A binder for this winged helix DNA-binding domain-containing protein has to cover a surface of uneven chemistry. Its helices set charged glutamates among small, nonpolar alanines, while the adjoining strands place acidic and basic side chains close together, so that a charge suited to one neighbour may be repelled by the next. All structures and binding effects described here come from computation, and none has been measured.

The target sequence is: MPELPELNPVIHGKLRLALLSLLSGVDEAEFTWLRSRTGSTDGNLGAQLMKLEEAGYVTVEKRFVQRKPQTLYRMTEAGRAALTEYVQALKQLLGGAIVS

The starting antibody Fv is: VH: DVQLQESGPSLVKPSQTLSLTCSVTGDSITSGPWSWIRKFPGNRLEYMGYVLSLGSTYYNPSLKSRISITRDTSKNQYYLDLNSVTTEDTATYYCANGVLKYWGQGTLVTVSA VL: DIVLTQSPATLSVTPGNSVSLSCRASQSVKKVLHWYQQKSHESPRLLIKYADRLESGIPSRFSGSGSGTDFTLSINSVETEDFGMYFCQQGHSLPLTFGGGTKLEIK

Computed backbone of the complex, before any changes:
Amino acid sequence: MPELPELNPVIHGKLRLALLSLLSGVDEAEFTWLRSRTGSTDGNLGAQLMKLEEAGYVTVEKRFVQRKPQTLYRMTEAGRAALTEYVQALKQLLGGAIVS
Amino acid sequence: DVQLQESGPSLVKPSQTLSLTCSVTGDSITSGPWSWIRKFPGNRLEYMGYVLSLGSTYYNPSLKSRISITRDTSKNQYYLDLNSVTTEDTATYYCANGVLKYWGQGTLVTVSA
Amino acid sequence: DIVLTQSPATLSVTPGNSVSLSCRASQSVKKVLHWYQQKSHESPRLLIKYADRLESGIPSRFSGSGSGTDFTLSINSVETEDFGMYFCQQGHSLPLTFGGGTKLEIK
Repeated sequence: MPELPELNPVIHGKLRLALLSLLSGVDEAEFTWLRSRTGSTDGNLGAQLMKLEEAGYVTVEKRFVQRKPQTLYRMTEAGRAALTEYVQALKQLLGGAIVS
Repeated sequence: DVQLQESGPSLVKPSQTLSLTCSVTGDSITSGPWSWIRKFPGNRLEYMGYVLSLGSTYYNPSLKSRISITRDTSKNQYYLDLNSVTTEDTATYYCANGVLKYWGQGTLVTVSA
Repeated sequence: DIVLTQSPATLSVTPGNSVSLSCRASQSVKKVLHWYQQKSHESPRLLIKYADRLESGIPSRFSGSGSGTDFTLSINSVETEDFGMYFCQQGHSLPLTFGGGTKLEIK
């Protein structure tokens, strides 16, 4: 077996991993929905989503509905591929026995 | 602050493999993706593909099986190999981060007999 | 592939005047449309992300608008350092694609 695999440091974070997991199951998600599902504060959620955006794992769409702002997030194809790699590295790190 | 720099030959003969290196400082390439883009004479830009931290790739279908993007995390570098080049591959080649915010300086590669 | 068509191909302007550059996508890219400036012998510089979000360090005379398929980059009171090429780029679908560019030149 190779030595311990490196875990993607952008994905290896409690909230960022949760956000990618949630986004993998939907086409798009509003900021407020992500807030309710994670229980995070606006500031922390915004900061973590920005790190995912800067890495290219999510895209952001800001639009107005009835003159109110709505911010939508979508996992990119690269984000989905990166999450898949992360899960495989995690399985390898754990030896397969825990997650299989 | 992220910086990228391309290196490699400026002249390649037809049918050979074009090989370039991108050196990244200020961030780890394990945060991926890391991209290659080229600009043809006449100002047409083409997205070539990316590589992720464990080596997973995406390649533009226009390049089919000619392209390979790899990385070496211990050197914080990633690489472009483009096989079987023709004069139509003459372009300025850029490395860039996944969101195409940070770009290298670009390197002109001429394919000529 | 999503085709981005920029118009006009060339725009001649006297410094101090305002201009608008157009980018049209062959299918909706929602708001995932970015604008770049590229001067001779330089790499592209990100100006606007997500159609209308000004990048840090970019002068406020630059602005963007649009959604779906029709997008505009506006430059209020063009300055001499603004001359060069402008590209739109969609980040909605792979492969990422660029428009053919608009050359902004002094009149």

Residues are numbered sequentially along each chain; those marked VH or VL belong to the binder, and all others to the target. Initially, VH Ser53, Leu54, Gly55 and Ser56 in CDR-H2 surround the target's Glu85 with hydrogen bonds, CDR-H1 meets Tyr57, and VL covers the strand from Thr59 to Glu61. Each trial modifies the best design so far, called the reference, and is compared with it.

In the first trial, VH Tyr50→Val + VL Val32→Leu is predicted to bind far worse. The VH tyrosine, in CDR-H2, rests on Ala78, and the VL valine, in CDR-L1, on Thr59. The variant has no reliable placement, so shortening one side chain and lengthening the other cannot be judged separately.

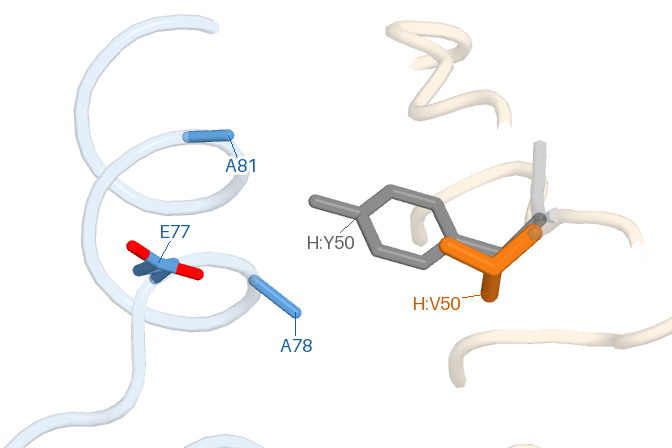
VH Tyr50→Val is overlaid on the earlier pose near Glu77, Ala78 and Ala81, with the old side chain gray, the new one orange and target residues blue. These views use one predicted model apiece and draw its polar contacts as dashes; a bond that most other predictions lack is treated as absent in the text.

With VH Ser53→Lys + VL Leu94→His, predicted binding is again much worse. The serine hydrogen-bonds to Glu85, and the leucine, in CDR-L3, lies against Glu77. Lysine might seem a natural partner for glutamate, but it is much longer than serine, and no dependable pose emerges to show a charge pair.

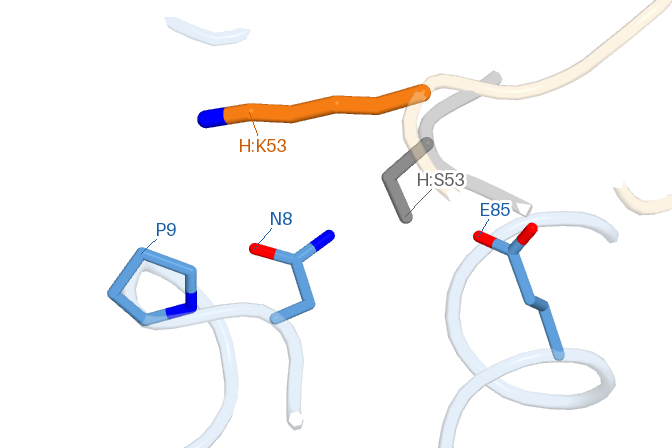
VH Ser53→Lys is shown with the target's Asn8, Pro9 and Glu85.

The pair VH Gly32→Leu + VL Tyr50→Asn is predicted to bind worse. The glycine's backbone hydrogen-bonds to Tyr57, while the CDR-L2 tyrosine hydrogen-bonds to the target's Glu53 and covers Thr59 and Val60. Added bulk at the former or a lost ring at the latter could be responsible; the new contacts are uncertain.

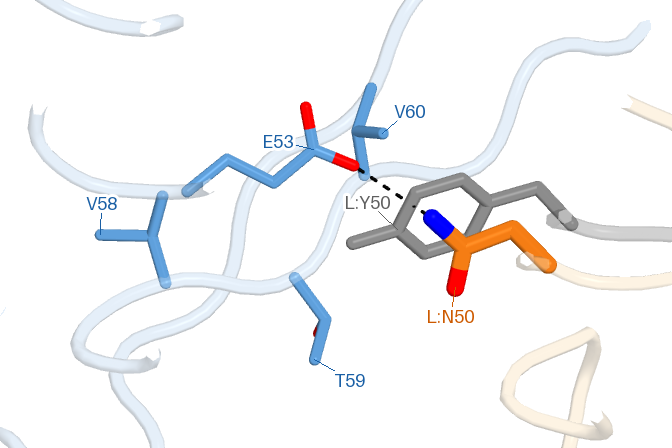
VL Tyr50→Asn appears beside the target's Glu53, Thr59 and Val60.

For VH Gly55→Ile + VL Gly91→Asn, the prediction is far worse binding. VH Gly55 offers its backbone to Glu85, and VL Gly91 only grazes Thr59. Replacing glycine can crowd an interface or strain a turn, although the variant's pose is too uncertain to show either.

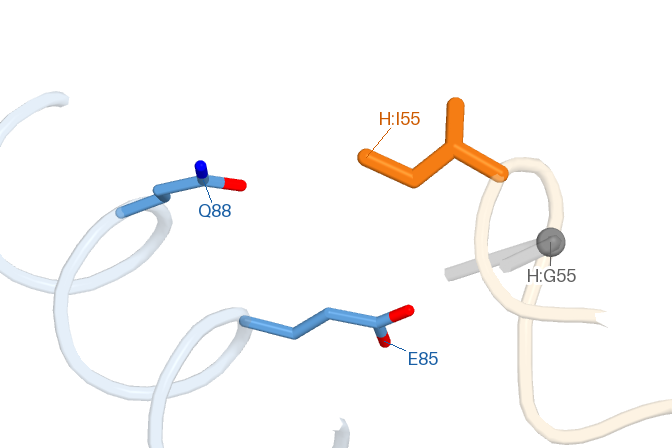
VH Gly55→Ile is drawn with the target's Glu85 and Gln88.

VH Leu54→Arg leaves predicted binding essentially unchanged. Arginine keeps the backbone hydrogen bond and packing at Glu85, and also reaches Ala89 and hydrogen-bonds to Gln92. The essential contact here may therefore be the main chain's. The substitution is not adopted.

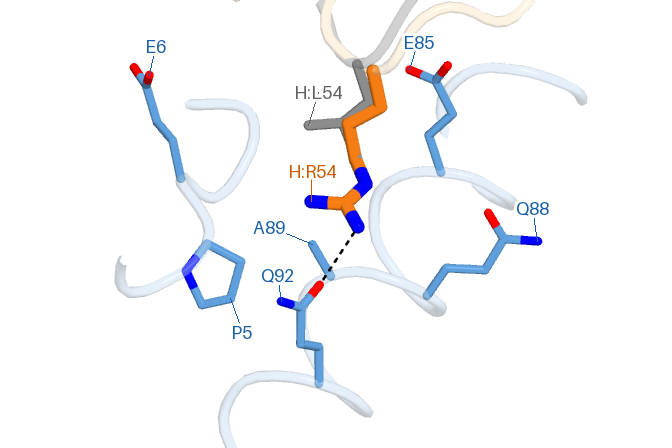
VH Leu54→Arg is shown among the target's Glu85, Ala89 and Gln92.

Combining VH Gly32→Asn + VL Tyr50→Ile gives a design predicted to bind far worse. The contacts at stake are again with Tyr57 and with the target's Glu53, Thr59 and Val60. Isoleucine is nonpolar but offers neither a flat ring nor a hydroxyl. Without a trustworthy pose, neither substitution can be singled out.

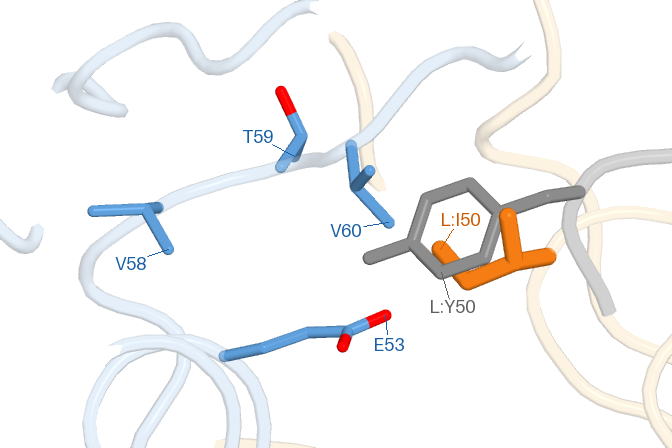
VL Tyr50→Ile is viewed against the target's Glu53, Thr59 and Val60.

VH Ser56→Thr + VH Val99→Asn is predicted to bind better and becomes the reference. Threonine preserves serine's backbone and side-chain hydrogen bonds to Glu85, though not its packing. In CDR-H3, asparagine lies against Glu54 as valine does, and its amide plausibly suits this acidic helix end better. A salt bridge also appears between framework VL Lys49 and the target's Glu53.

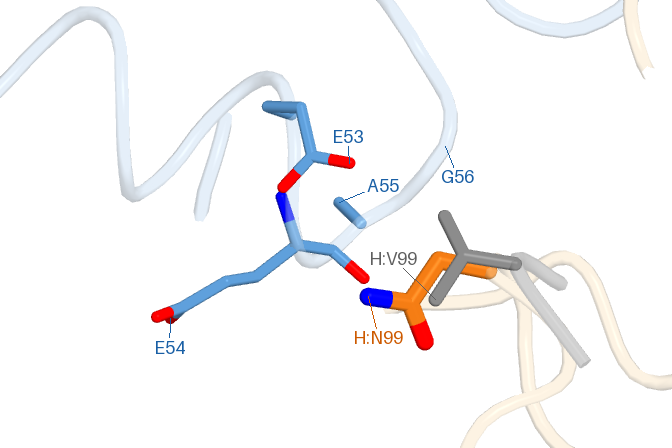
VH Val99→Asn is shown with the target's Glu53, Glu54, Ala55 and Gly56.

Predicted binding is far worse after VH Ser31→Asp + VL Tyr50→Phe. The serine's backbone bonds to Tyr57, and aspartate brings negative charge to an already acidic site. Phenylalanine retains the ring but lacks the hydroxyl that bonds to the target's Glu53. Either could matter, and the variant cannot be placed reliably.

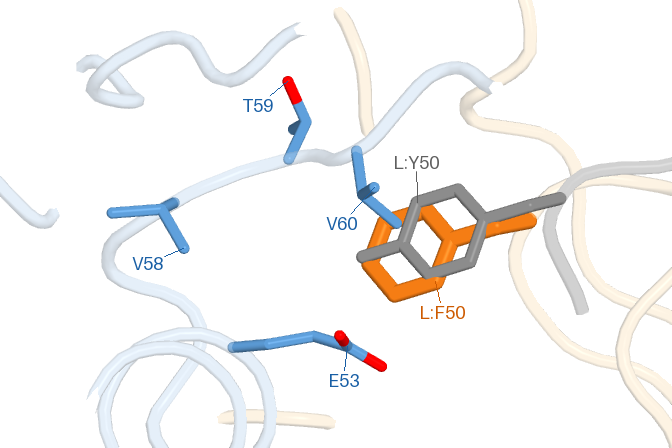
VL Tyr50→Phe is drawn near the target's Glu53, Thr59 and Val60.

The single substitution VL Arg53→Glu is predicted to bind better and is carried forward. This CDR-L2 arginine sits close to the like charge of Lys62, whereas glutamate packs against that lysine and forms a salt bridge. Exchanging repulsion for attraction probably explains the gain, which comes despite the loss of the VL Lys49 bridge.

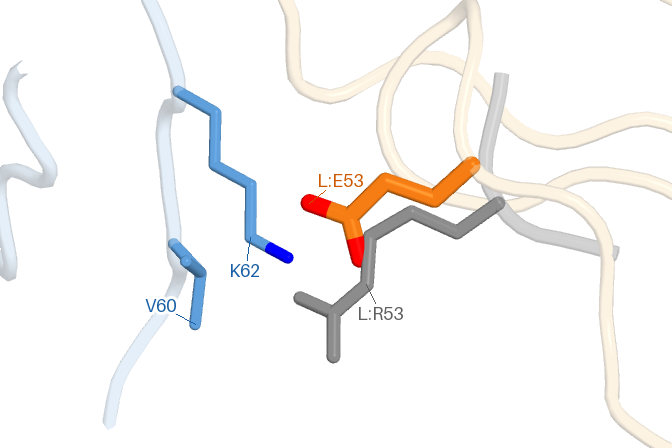
VL Arg53→Glu is shown with the target's Val60 and Lys62.

The reversal VH Thr56→Ser + VH Asn99→Val is predicted to bind worse. Serine retains the hydrogen bonds to Glu85. In the current reference, however, VH Asn99 hydrogen-bonds to the target's Glu53 and to the backbone of Glu54, whereas valine makes only glancing contact. VH Leu54 also loses touch with Ala89. The contacts point toward asparagine as the more useful of the pair, although neither is tested alone.

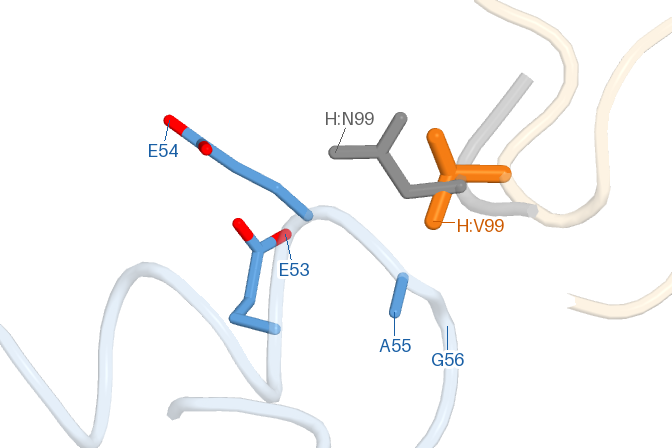
VH Asn99→Val appears alongside the target's Glu53, Glu54, Ala55 and Gly56.

On its own, VL Val32→Tyr is predicted to bind far worse. Tyrosine keeps valine's contact with Thr59 and adds Arg74, so the contacts do not explain the decline. One possibility is that there is little room over this strand for anything larger than valine.

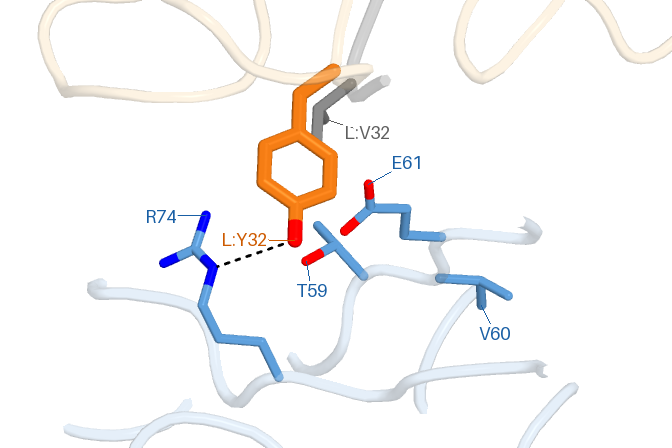
VL Val32→Tyr is shown beside the target's Thr59, Glu61 and Arg74.

VH Pro33→Leu + VL Val32→His also yields worse predicted binding. Histidine stays on Thr59, but leucine trades proline's packing on Tyr57 for a backbone hydrogen bond with Ala55 and contact with Gly56. VH Thr30 and VH Asn99 gain packing, while VH Ser31 loses its bond to Tyr57 and VH Leu54 leaves Ala89. CDR-H1 seems to shift, though the histidine may share responsibility.

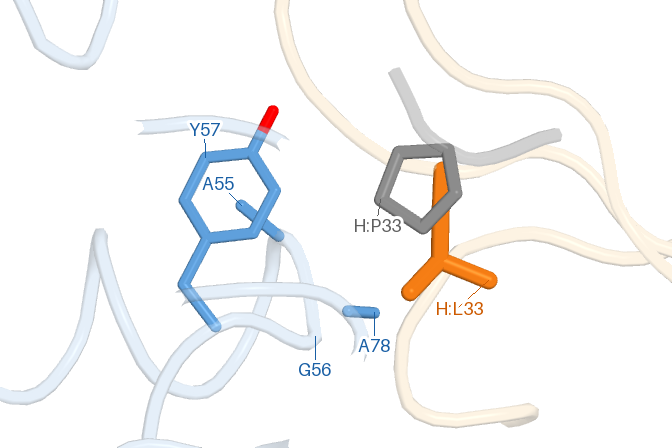
VH Pro33→Leu is drawn with the target's Ala55, Gly56 and Tyr57.

Better binding is predicted for VH Ser53→Gly + VL Lys30→Arg, which becomes the reference. Glycine gives up serine's hydrogen bonds to Glu85. In CDR-L1, the lysine of the preceding reference lies near the like charge of Arg74 with no salt bridge; arginine bridges to Glu28 and Glu61 and packs on Glu61 and Arg74, although Arg63 and Arg74 remain close. Its broad guanidinium group may explain the gain, but VH Ser31 also meets Pro9 and the VL Lys49 bridge returns, so credit cannot be divided.

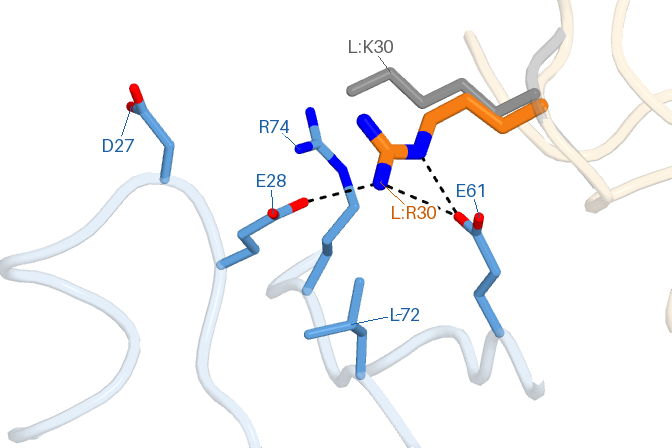
VL Lys30→Arg is shown among the target's Glu28, Glu61 and Arg74.

VH Gly53→Lys + VL Leu94→Lys is predicted to bind much worse, and its placement is unresolved. The glycine scarcely meets Glu85, while the leucine both packs on Glu77 and bonds to it through its backbone. Nearby glutamates are apparently not enough to make this pair of lysines favorable.

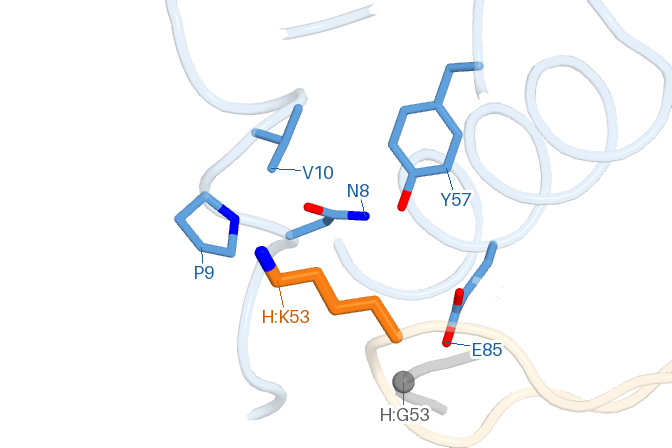
VH Gly53→Lys is viewed with the target's Pro9, Tyr57 and Glu85.

With VH Ser28→Asn + VL Tyr50→Val, the design is predicted to bind far worse. The CDR-H1 residue merely exchanges a marginal contact with Glu6 for one with Pro9. Valine still touches Val60 but loses Thr59 and all of tyrosine's contact with the target's Glu53, making it the likelier cause.

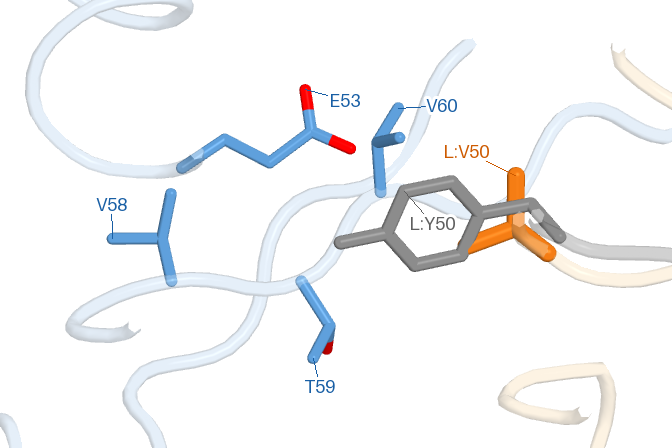
VL Tyr50→Val is shown near the target's Glu53, Thr59 and Val60.

VH Thr30→Ile + VH Gly98→Ser makes no appreciable difference to predicted binding and is not retained. Isoleucine keeps Glu6 and adds Pro9 but loses threonine's backbone hydrogen bond to Asn8. Serine, where glycine only brushes the target, packs on Ala55 and bonds to its backbone. With the VH Ser31 contact on Pro9 and the VH Leu54 contact on Ala89 also gone, gains and losses may cancel.

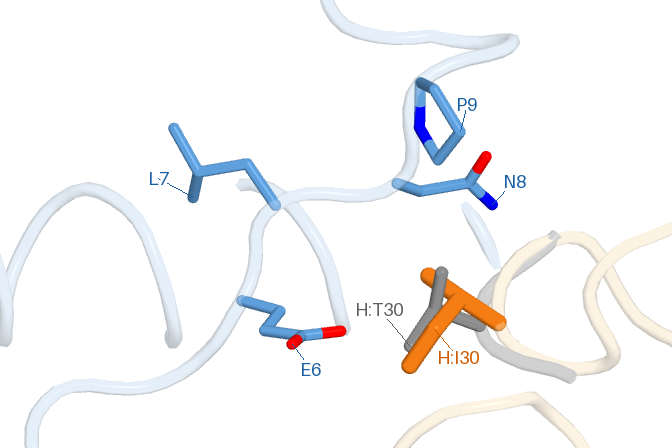
VH Thr30→Ile is drawn with the target's Glu6, Asn8 and Pro9.

The combination VH Leu52→Ala + VL Tyr50→Phe is predicted to bind far worse. The CDR-H2 leucine covers Ala81, Ala82 and Glu85, a patch that alanine is probably too short to fill, and phenylalanine again removes the hydroxyl directed at the target's Glu53. No credible pose separates these effects.

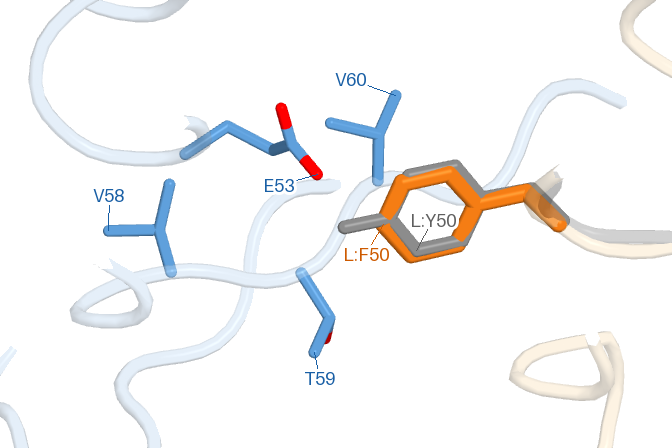
VL Tyr50→Phe is overlaid on the earlier pose beside the target's Glu53, Thr59 and Val60.

The best design overall carries VH Ser53→Gly + VH Ser56→Thr + VH Val99→Asn + VL Lys30→Arg + VL Arg53→Glu. It is predicted to bind far better than the starting Fv, with a confidently modelled interface.

Its sequence is: VH: DVQLQESGPSLVKPSQTLSLTCSVTGDSITSGPWSWIRKFPGNRLEYMGYVLGLGTTYYNPSLKSRISITRDTSKNQYYLDLNSVTTEDTATYYCANGNLKYWGQGTLVTVSA VL: DIVLTQSPATLSVTPGNSVSLSCRASQSVRKVLHWYQQKSHESPRLLIKYADELESGIPSRFSGSGSGTDFTLSINSVETEDFGMYFCQQGHSLPLTFGGGTKLEIK

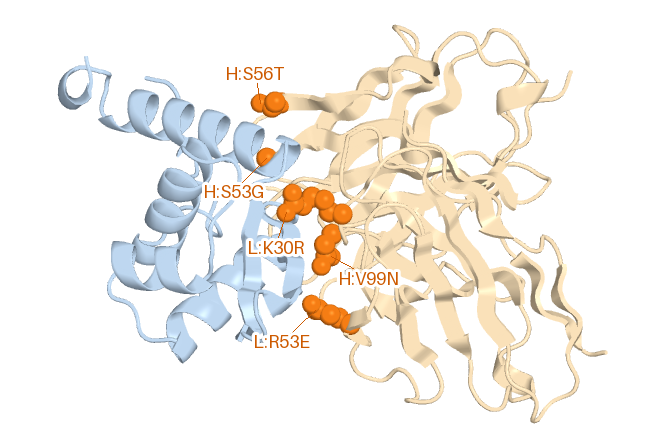
The whole final complex has the target in pale blue, the binder in pale orange and side chains that differ from the start as orange spheres.

On the helices, the predictions favor a CDR-H2 that surrounds Glu85 with backbone hydrogen bonds from VH Leu54, Gly55 and Thr56 and a hydroxyl at VH position 56, while VH Leu52 and VH Tyr50 cover the alanines. VH Ser31, Gly32 and Pro33 hold Tyr57, VL Leu94 rests on Glu77, and a polar asparagine appears to suit VH position 99. Along the strands they favor locally matched charge: glutamate at VL position 53 facing Lys62 and, with less direct support, arginine at VL position 30 between Glu28 and Glu61. They also favor a compact valine at VL position 32 and tyrosine at VL position 50, whose ring and hydroxyl serve the strand and the target's Glu53 together. Every variant replacing that tyrosine is predicted to bind worse, though always with another substitution present. The predictions disfavor positive charge beside Lys62, a larger residue at VL position 32 and, on the evidence of paired substitutions only, lysine at VH position 53 or added bulk at VH Gly32 and VH Gly55.